The binder covers a patch of UPF0301 protein NFA_55110, from Nocardia farcinica, made up of a leucine-rich, largely helical stretch near the C-terminus and neighbouring loops that carry polar and acidic side chains.

Target sequence: MARADDPDERKTQGGHGDRRRREFRGGEQVVRAGTLLLAATDLTEPTFRRSVVYIMEHNDSGSLGVVINRPSETSLADVLPRWSALAADPGTLYFGGPVKRDAALCLGTLKVGASTAGVPGLRRIDGRVVLVDLAADPERIAPLVEGIRVFAGYAGWTFGQLEGELDNEDWIVLSALPTDPISAARPDLWADVLRRQPLPMSLLATHPIEVERN

Starting minibinder, 63 residues: MILNIEDLKYLLENKEEVKEFLKDRDLEEVKKAFEEIFKNLKDEKIKEGLKEFYEELKEMYKQ

Modelled complex:
């Protein structure tokens, strides 16, 4: 990822519209809310190496997402005690990306069939995935969700920036499952997402977590 | 394409890990995967290496 104000983070050729765009690496034809971006194996920049990014928003102004596979050592109970009972395992704060590391974003997964009518503080992102307003009342939200995850910071792209990274094949583009943002998978959600894909894509899951020798 | 040239080189350099990953899959699934890889692959050296690897995989499934 690059910050919105860091033009040197990734040098890519800018997009010029759709020229015979067929499929991104991974088989998806579009990026949208609910898209996963998996760092390609040759993306070694420490901020995003082996990351799984959940795209929350993609439009003419750019894209917004959170890295969903970087847990911290900080217990959510220590920083947001009112919300800690709703947290999915492991119940810790996650690092969501390099932008505004002091800001928090909270994602949740609605229970199948849950109605958000009359419950303030929820905004749908895609299907059962919601953005949760941390100023809202946790007791009203708890019965509606399977769990929540709180992210410090996020990933952002300006218009054209993500398209350039996609053209450079920096990201594998896949669809999310509703529970991916709150996944308990450790240590390797990246590999777990790939394992659930059909062959030959799933062969990438053999690539180890360890940094490339040299 | 789904697996680029660097991914394919990785597979050829790590055959034992790939065999372990595939040991519980059936040969027909593996065959279809390799057919997809070969469909648009133009690098003759990598293609030849992958054909040899596929033959090794077929022997693995006989055991």

All structures and effects on binding described here are computed estimates, and none has been tested by experiment. Each variant is made from the reference, the best design so far, and its substitutions are kept only if it becomes the new reference. Substitutions are always in the binder.

## Variant 1

Binder R25, in a loop, and E29, in helix 3, both rest against target L199. What's the verdict on R25F with E29V?

Strongly unfavourable, with much weaker predicted binding. The binder no longer settles into a reliable pose, so its new contacts are uncertain. Replacing two charged residues with hydrophobic ones may disturb this part of the binder, though neither can be blamed alone.

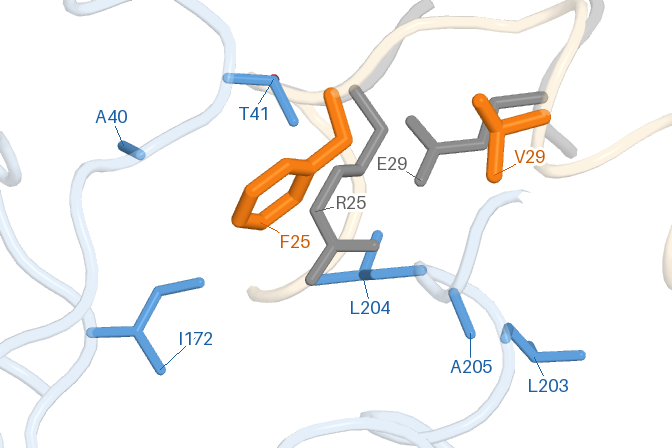
R25F and E29V near target L203 and L204, with the old binder laid onto the new pose, old side chains gray, new ones orange and target residues blue. Throughout, dashed lines are the polar contacts of just the one model drawn; the text counts only contacts that most of the models share.

## Variant 2

Binder R25 touches target L199, and E36, in helix 3, touches target P200. Tell me if R25T with E36Y compromises binding.

No, predicted binding is intact. Y36 still meets P200, while T25 only grazes L199. The arginine's contact appears dispensable, at least in this pairing.

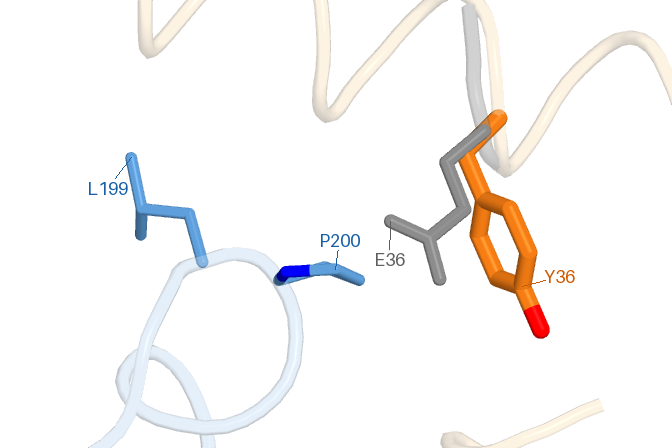
E36Y beside target L199 and P200.

## Variant 3

Binder E6, K39 and K58, in helices 1, 3 and 4, have no lasting contact with the target. True or false: E6K, K39S and K58L together would boost affinity.

False; predicted affinity stays level. K6 forms a salt bridge with target D42, while S39 and L58 stay off the interface. An exposed charge pair may gain little over leaving both charges in water.

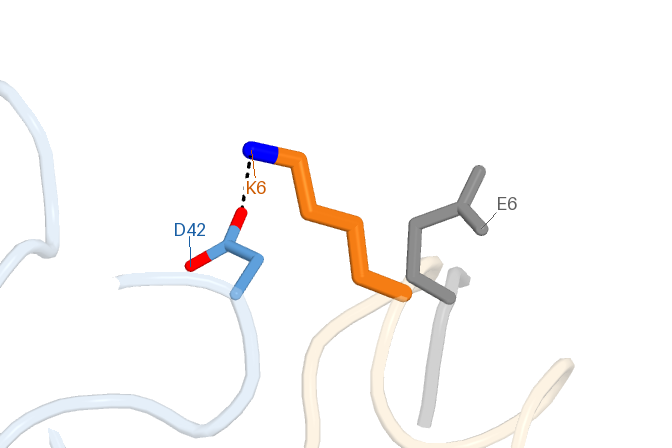
E6K beside target D42.

## Variant 4

Binder N4, in the N-terminal loop, brushes target R25 and E169, and binder E36 lies against target P200. What's the verdict on N4Q with E36L?

Neutral, with modelled binding about the same. Q4 makes only glancing contacts, and L36 touches target F24 as well as P200. Binder D7 loses its salt bridge to target R25, which may offset the added packing.

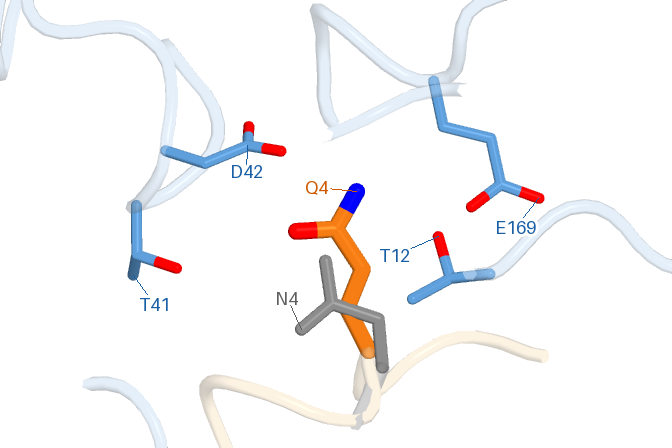
N4Q near target T12, T41, D42 and E169, with the old binder laid onto the new pose.

## Variant 5

Binder E6 has no settled partner, and E17, in helix 2, just reaches target T206. Tell me if E6H with E17I compromises binding.

It doesn't; it strengthens predicted binding, and this variant becomes the reference. H6 hydrogen-bonds to target T41 and leans on D42, while I17 packs against target T206. Binder Y10 also gains hydrogen bonds to target T206 and the H207 backbone. Both substitutions add contact and remove negative charge near acidic parts of the target, so either could be responsible.

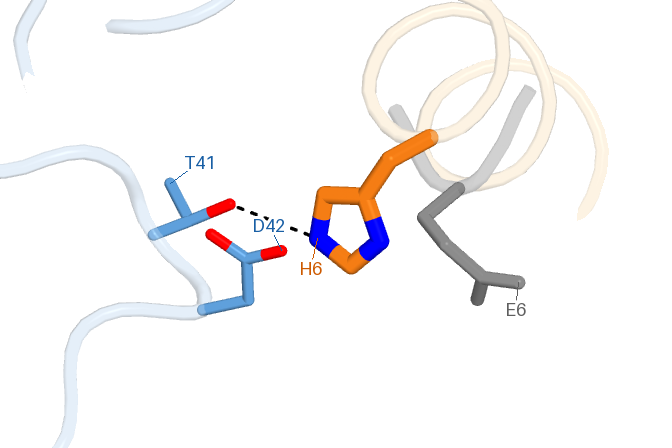
E6H beside target T41 and D42.

## Variant 6

Binder I2, in the N-terminal loop, touches target M201, and Y10, in helix 1, packs and hydrogen-bonds along target T206 and H207. True or false: I2Q with Y10D would raise affinity.

False; computed affinity holds steady. Q2 still touches M201, and D10 hydrogen-bonds to H207 but leaves T206. Binder N14 picks up target P208 and N214, perhaps making up for the missing ring.

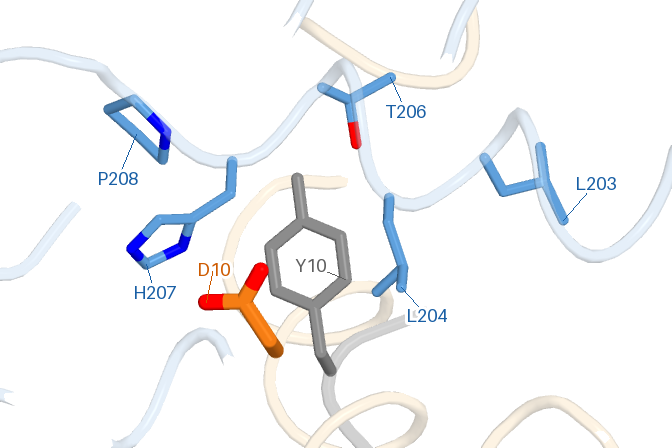
Y10D near target T206, H207 and P208.

## Variant 7

Binder M1 grazes target R25, N4 hydrogen-bonds to target E169, and I37, in helix 3, sits against target P200. What's the verdict on M1E, N4H and I37K?

Unfavourable, with weaker predicted binding. E1 and H4 keep the old partners, but K37 leaves P200, binder L3 loses target L204, and binder Y10 gives up hydrogen bonds. A charge in place of hydrophobic packing at position 37 is a plausible cause, though it is not isolated here.

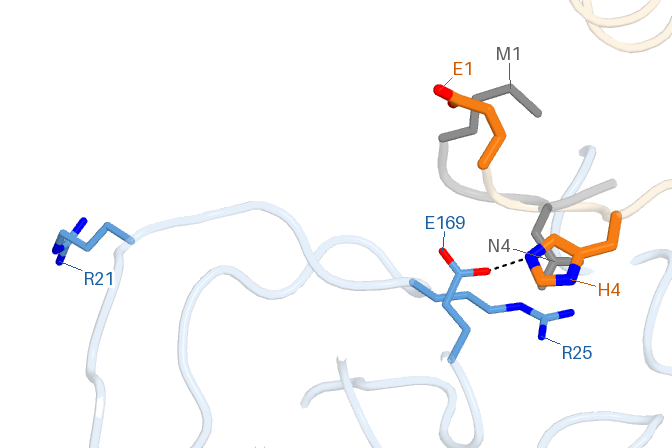
N4H and M1E near target R21, R25 and E169.

## Variant 8

Binder H6 engages target T41 and D42, and binder E29 touches target L199. Tell me if H6R with E29Y weakens binding.

No, binding is expected to hold at about the same level. R6 trades the T41 hydrogen bond for a salt bridge to D42, but comes close to the like charge of target R25. Y29 adds a hydrogen bond to the L199 backbone. The gains and costs seem to cancel.

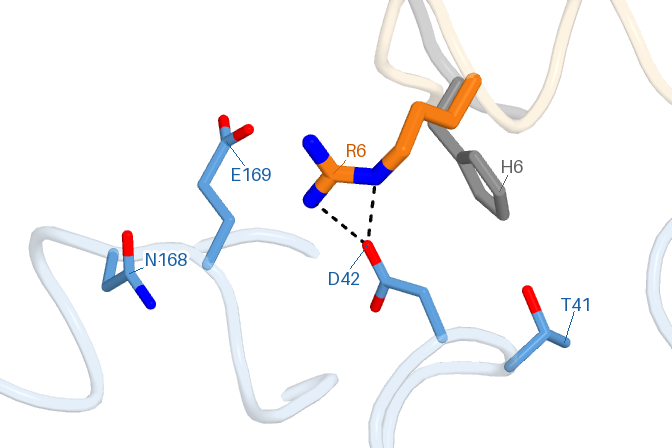
H6R near target T41, D42, N168 and E169.

## Variant 9

Binder M1 brushes target R25, while D7, in helix 1, forms a salt bridge with that arginine and touches target L204. True or false: M1W with D7W would boost affinity.

False; predicted affinity falls sharply. W1 reaches target G26, I172, P200 and M201, and W7 lies on target P200 and L204. However, the salt bridge goes, binder L3 loses P200 and L204, and binder N4 loses its bond to target E169. The bulky rings probably displace a better-fitting arrangement.

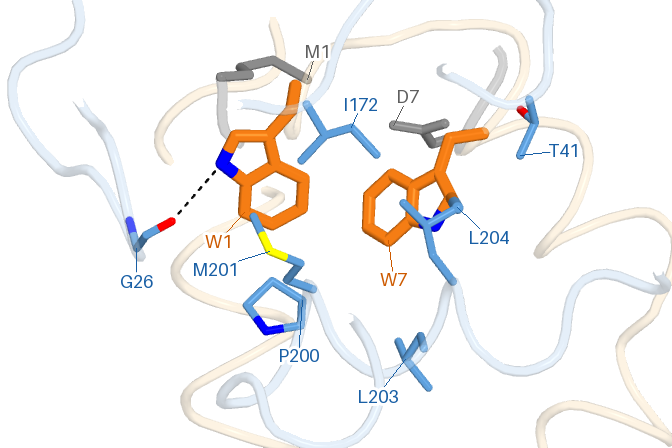
M1W and D7W near target I172, P200, M201 and L204, with the old binder laid onto the new pose.

## Variant 10

Binder N4 hydrogen-bonds to target E169, and binder H6 to target T41 while resting on D42. What's the verdict on N4Y with H6T?

Unfavourable: modelled binding weakens. Y4 lies against E169 and bonds to the backbone of target W171, but T6 scarcely reaches T41 or D42. Threonine may be too short to span the gap, although the tyrosine could also contribute by shifting the binder's N-terminus.

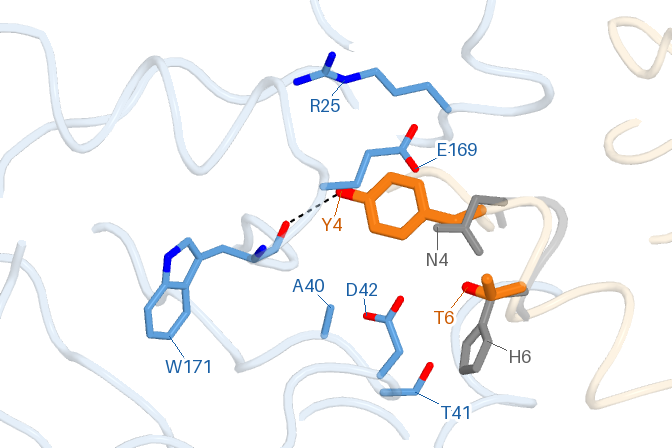
N4Y and H6T near target T41, D42, E169 and W171.

## Variant 11

In helix 1, binder H6 meets target T41 and D42, and L11 meets target L203. Tell me if H6K with L11V compromises binding.

No, predicted binding is essentially unchanged. K6 forms a salt bridge to D42, and the smaller V11 still reaches L203. Lysine, like arginine, appears able to stand in for histidine beside this acidic loop.

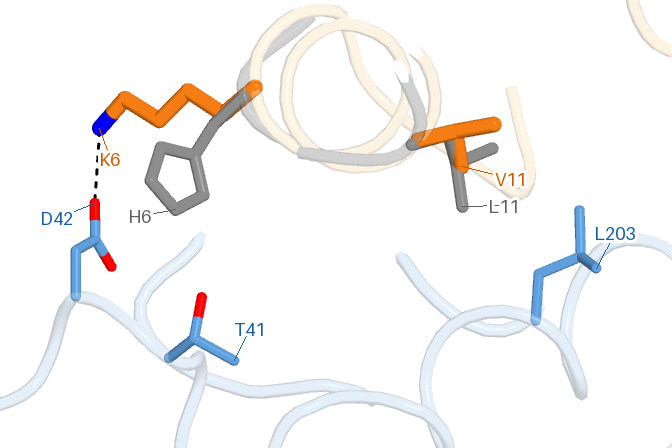
H6K and L11V with target T41, D42 and L203.

## Variant 12

Binder I2 rests on target M201, while D26, in the loop before helix 3, has no regular target contact. True or false: I2G with D26P would increase affinity.

True, predicted affinity goes up slightly, and this variant becomes the reference. G2 only skims target R25 and M201, and P26 stays off the interface, so the contacts don't explain the gain. Backbone effects are possible, since glycine loosens a chain and proline stiffens it.

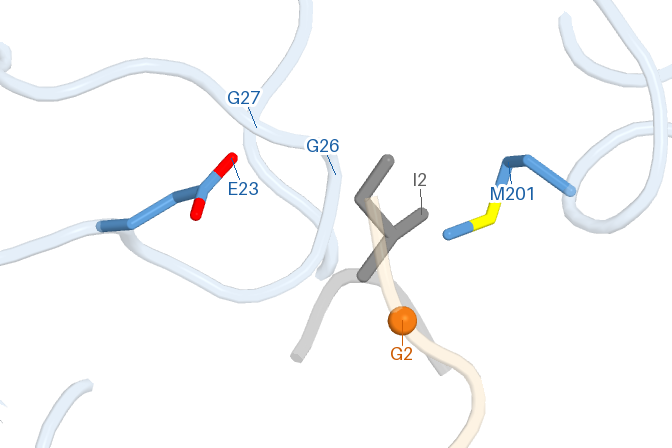
I2G near target E23, G26, G27 and M201.

## Variant 13

Binder G2 skims target R25 and M201, N4 hydrogen-bonds to target E169, and I37 touches target P200. What's the verdict on G2Y, N4V and I37M?

Unfavourable; binding is predicted to weaken. Y2 bonds to the backbone of target G26 and G27, and M37 touches target P200 and L203. Valine's side chain cannot hydrogen-bond to E169, however, and binder D7 loses its salt bridge to target R25. Those polar losses may outweigh the new contacts.

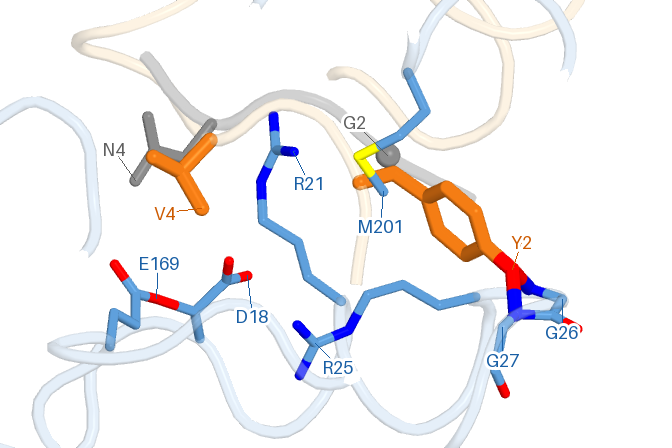
G2Y and N4V near target R25, G26, G27, E169 and M201.

## Variant 14

Binder I17 lies on target T206, K19 in the same helix has no stable target partner, and A33, in helix 3, nestles against target L199 and P200. Tell me if I17E, K19L and A33S compromise binding.

Yes, predicted binding is badly compromised. E17 gives up T206 and sits near the like charge of target E212. S33 keeps its neighbours but brings a hydroxyl to a nonpolar spot, and binder L3 loses target P200 and M201. Repulsion and the cost of burying a polar group may both contribute.

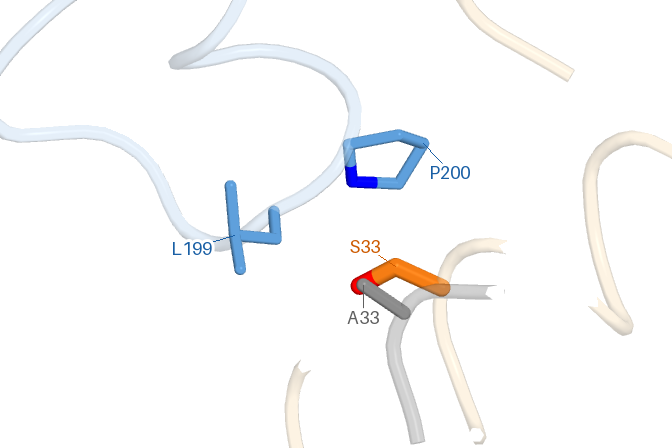
A33S beside target L199 and P200.

## Variant 15

Binder M1 loosely brushes target residues including P200 and M201, N4 bonds to target E169, and L11 touches target L203. True or false: M1S, N4K and L11Q would boost affinity.

False; modelled affinity stays level. S1 grazes M201, and K4 forms a salt bridge to target D42 while bonding to the E169 backbone. Q11 leaves L203 for a hydrogen bond to target T206. A gain at position 4 could be masked by lost hydrophobic packing at position 11.

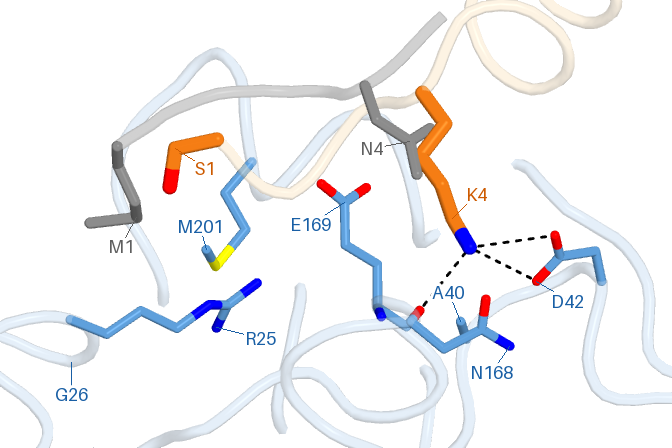
N4K and M1S near target D42, E169 and M201.

## Variant 16

Binder M1 again has only light contacts and N4 bonds to target E169, while E55, in helix 4, lies off the interface. What's the verdict on M1S, N4K and E55A?

Favourable: predicted binding improves, and this variant becomes the reference. S1 rests on target P200, K4 links target D42 and E169, and A55 makes no lasting contact. Lysine plausibly suits these acidic neighbours. The contrast with variant 15 suggests that keeping L11 matters, though an indirect benefit from E55A is also possible.

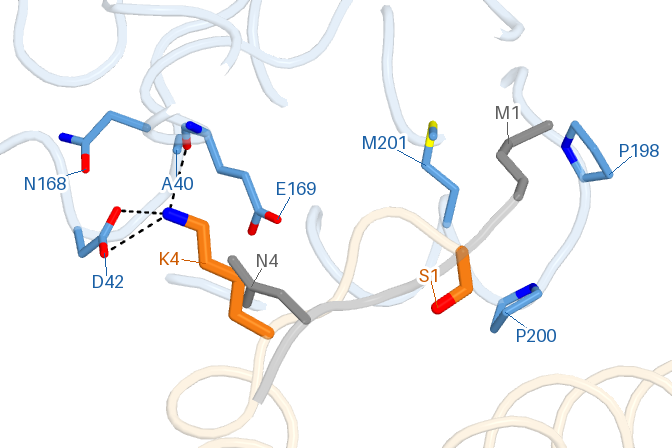
N4K and M1S near target D42, E169, P200 and M201.

## Variant 17

Binder G2 lightly touches target M201 and L204, and L22, in helix 2, packs against target L199 and L203. Tell me if G2F with L22Y compromises binding.

Yes, computed binding is far weaker. F2 reaches target A40, E169, W171 and I172, and Y22 keeps both leucines, while binder R25 loses L199. The contacts alone don't account for so large a drop, though either ring may strain the fit.

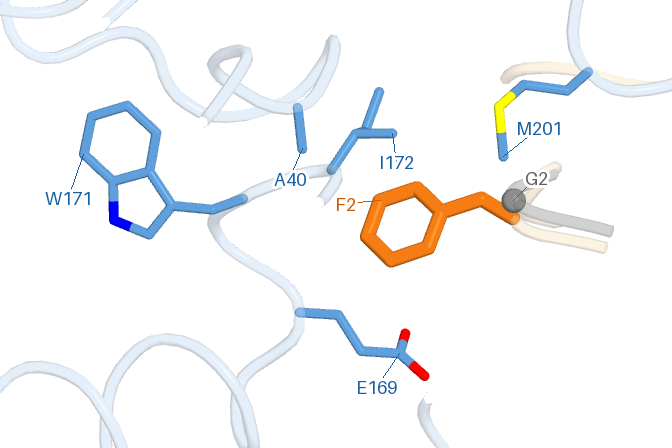
G2F near target A40, E169, W171, I172 and M201.

## Variant 18

Binder S1 touches target P200, and A33 sits against target L199 and P200. True or false: S1V with A33I would raise affinity.

False; predicted affinity drops steeply. V1 moves to target M201 and I33 keeps its partners, but binder D7, Y10 and E36 lose their packing against target H207, P208 and P200, respectively. A larger residue at position 33 may wedge the surfaces out of register, though S1V could share the blame.

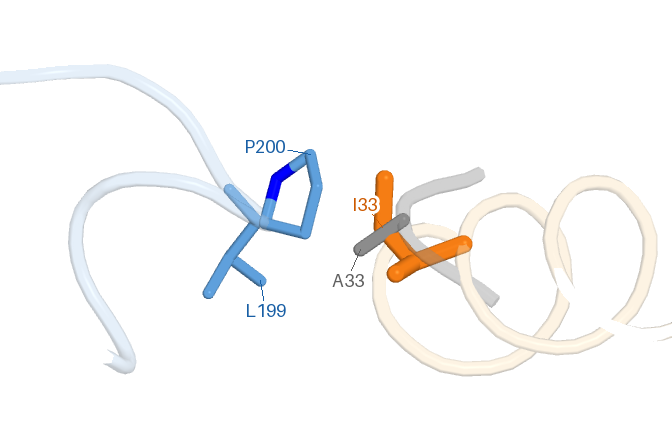
A33I beside target L199 and P200.

## The resulting design

Variant 16 is the best design overall and is predicted to bind far better than the start, with a confidently modelled interface. It carries M1S, I2G, N4K, E6H, E17I, D26P and E55A.

Final sequence: SGLKIHDLKYLLENKEIVKEFLKDRPLEEVKKAFEEIFKNLKDEKIKEGLKEFYAELKEMYKQ

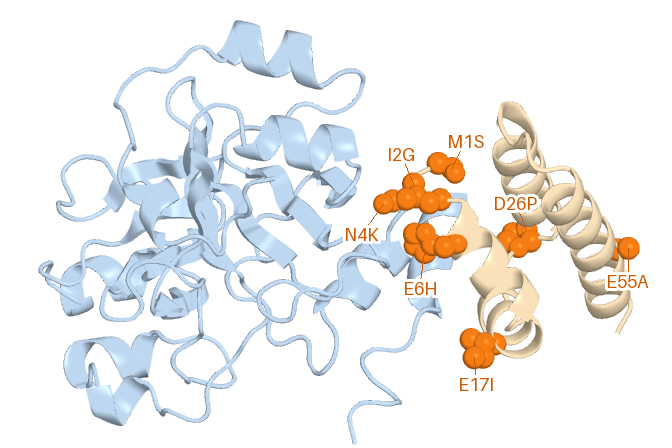
The whole final complex, with the target pale blue, the binder pale orange and side chains that differ from the start shown as orange spheres.

## What this target wants

The predictions favour close nonpolar packing over target L199, P200, L203 and L204, supplied by binder L3, L11, F21, L22, A33 and I37, with I17 extending the cover to target T206. Binder D7 and Y10 add hydrogen bonds around target T41, T206 and H207. Because substitutions come in groups, preferences at single positions are inferences, and the roles of L3 and F21 rest on their contacts alone.

Near target T41, D42 and E169, the models favour hydrogen-bond donors with enough reach: lysine at binder position 4, and histidine, lysine or arginine at position 6. They also favour small residues at positions 1 and 2, and alanine at 33. Positions 10 and 36 appear more forgiving.

The predictions argue against glutamate at binder position 17, lysine at 37, threonine at 6, valine or tyrosine at 4, a larger or more polar residue at 33, and hydrophobic replacements at 25 and 29 together. Aromatic rings at 1, 2, 7 or 22 also appear only in variants with weaker predicted binding, even where they touch more of the target.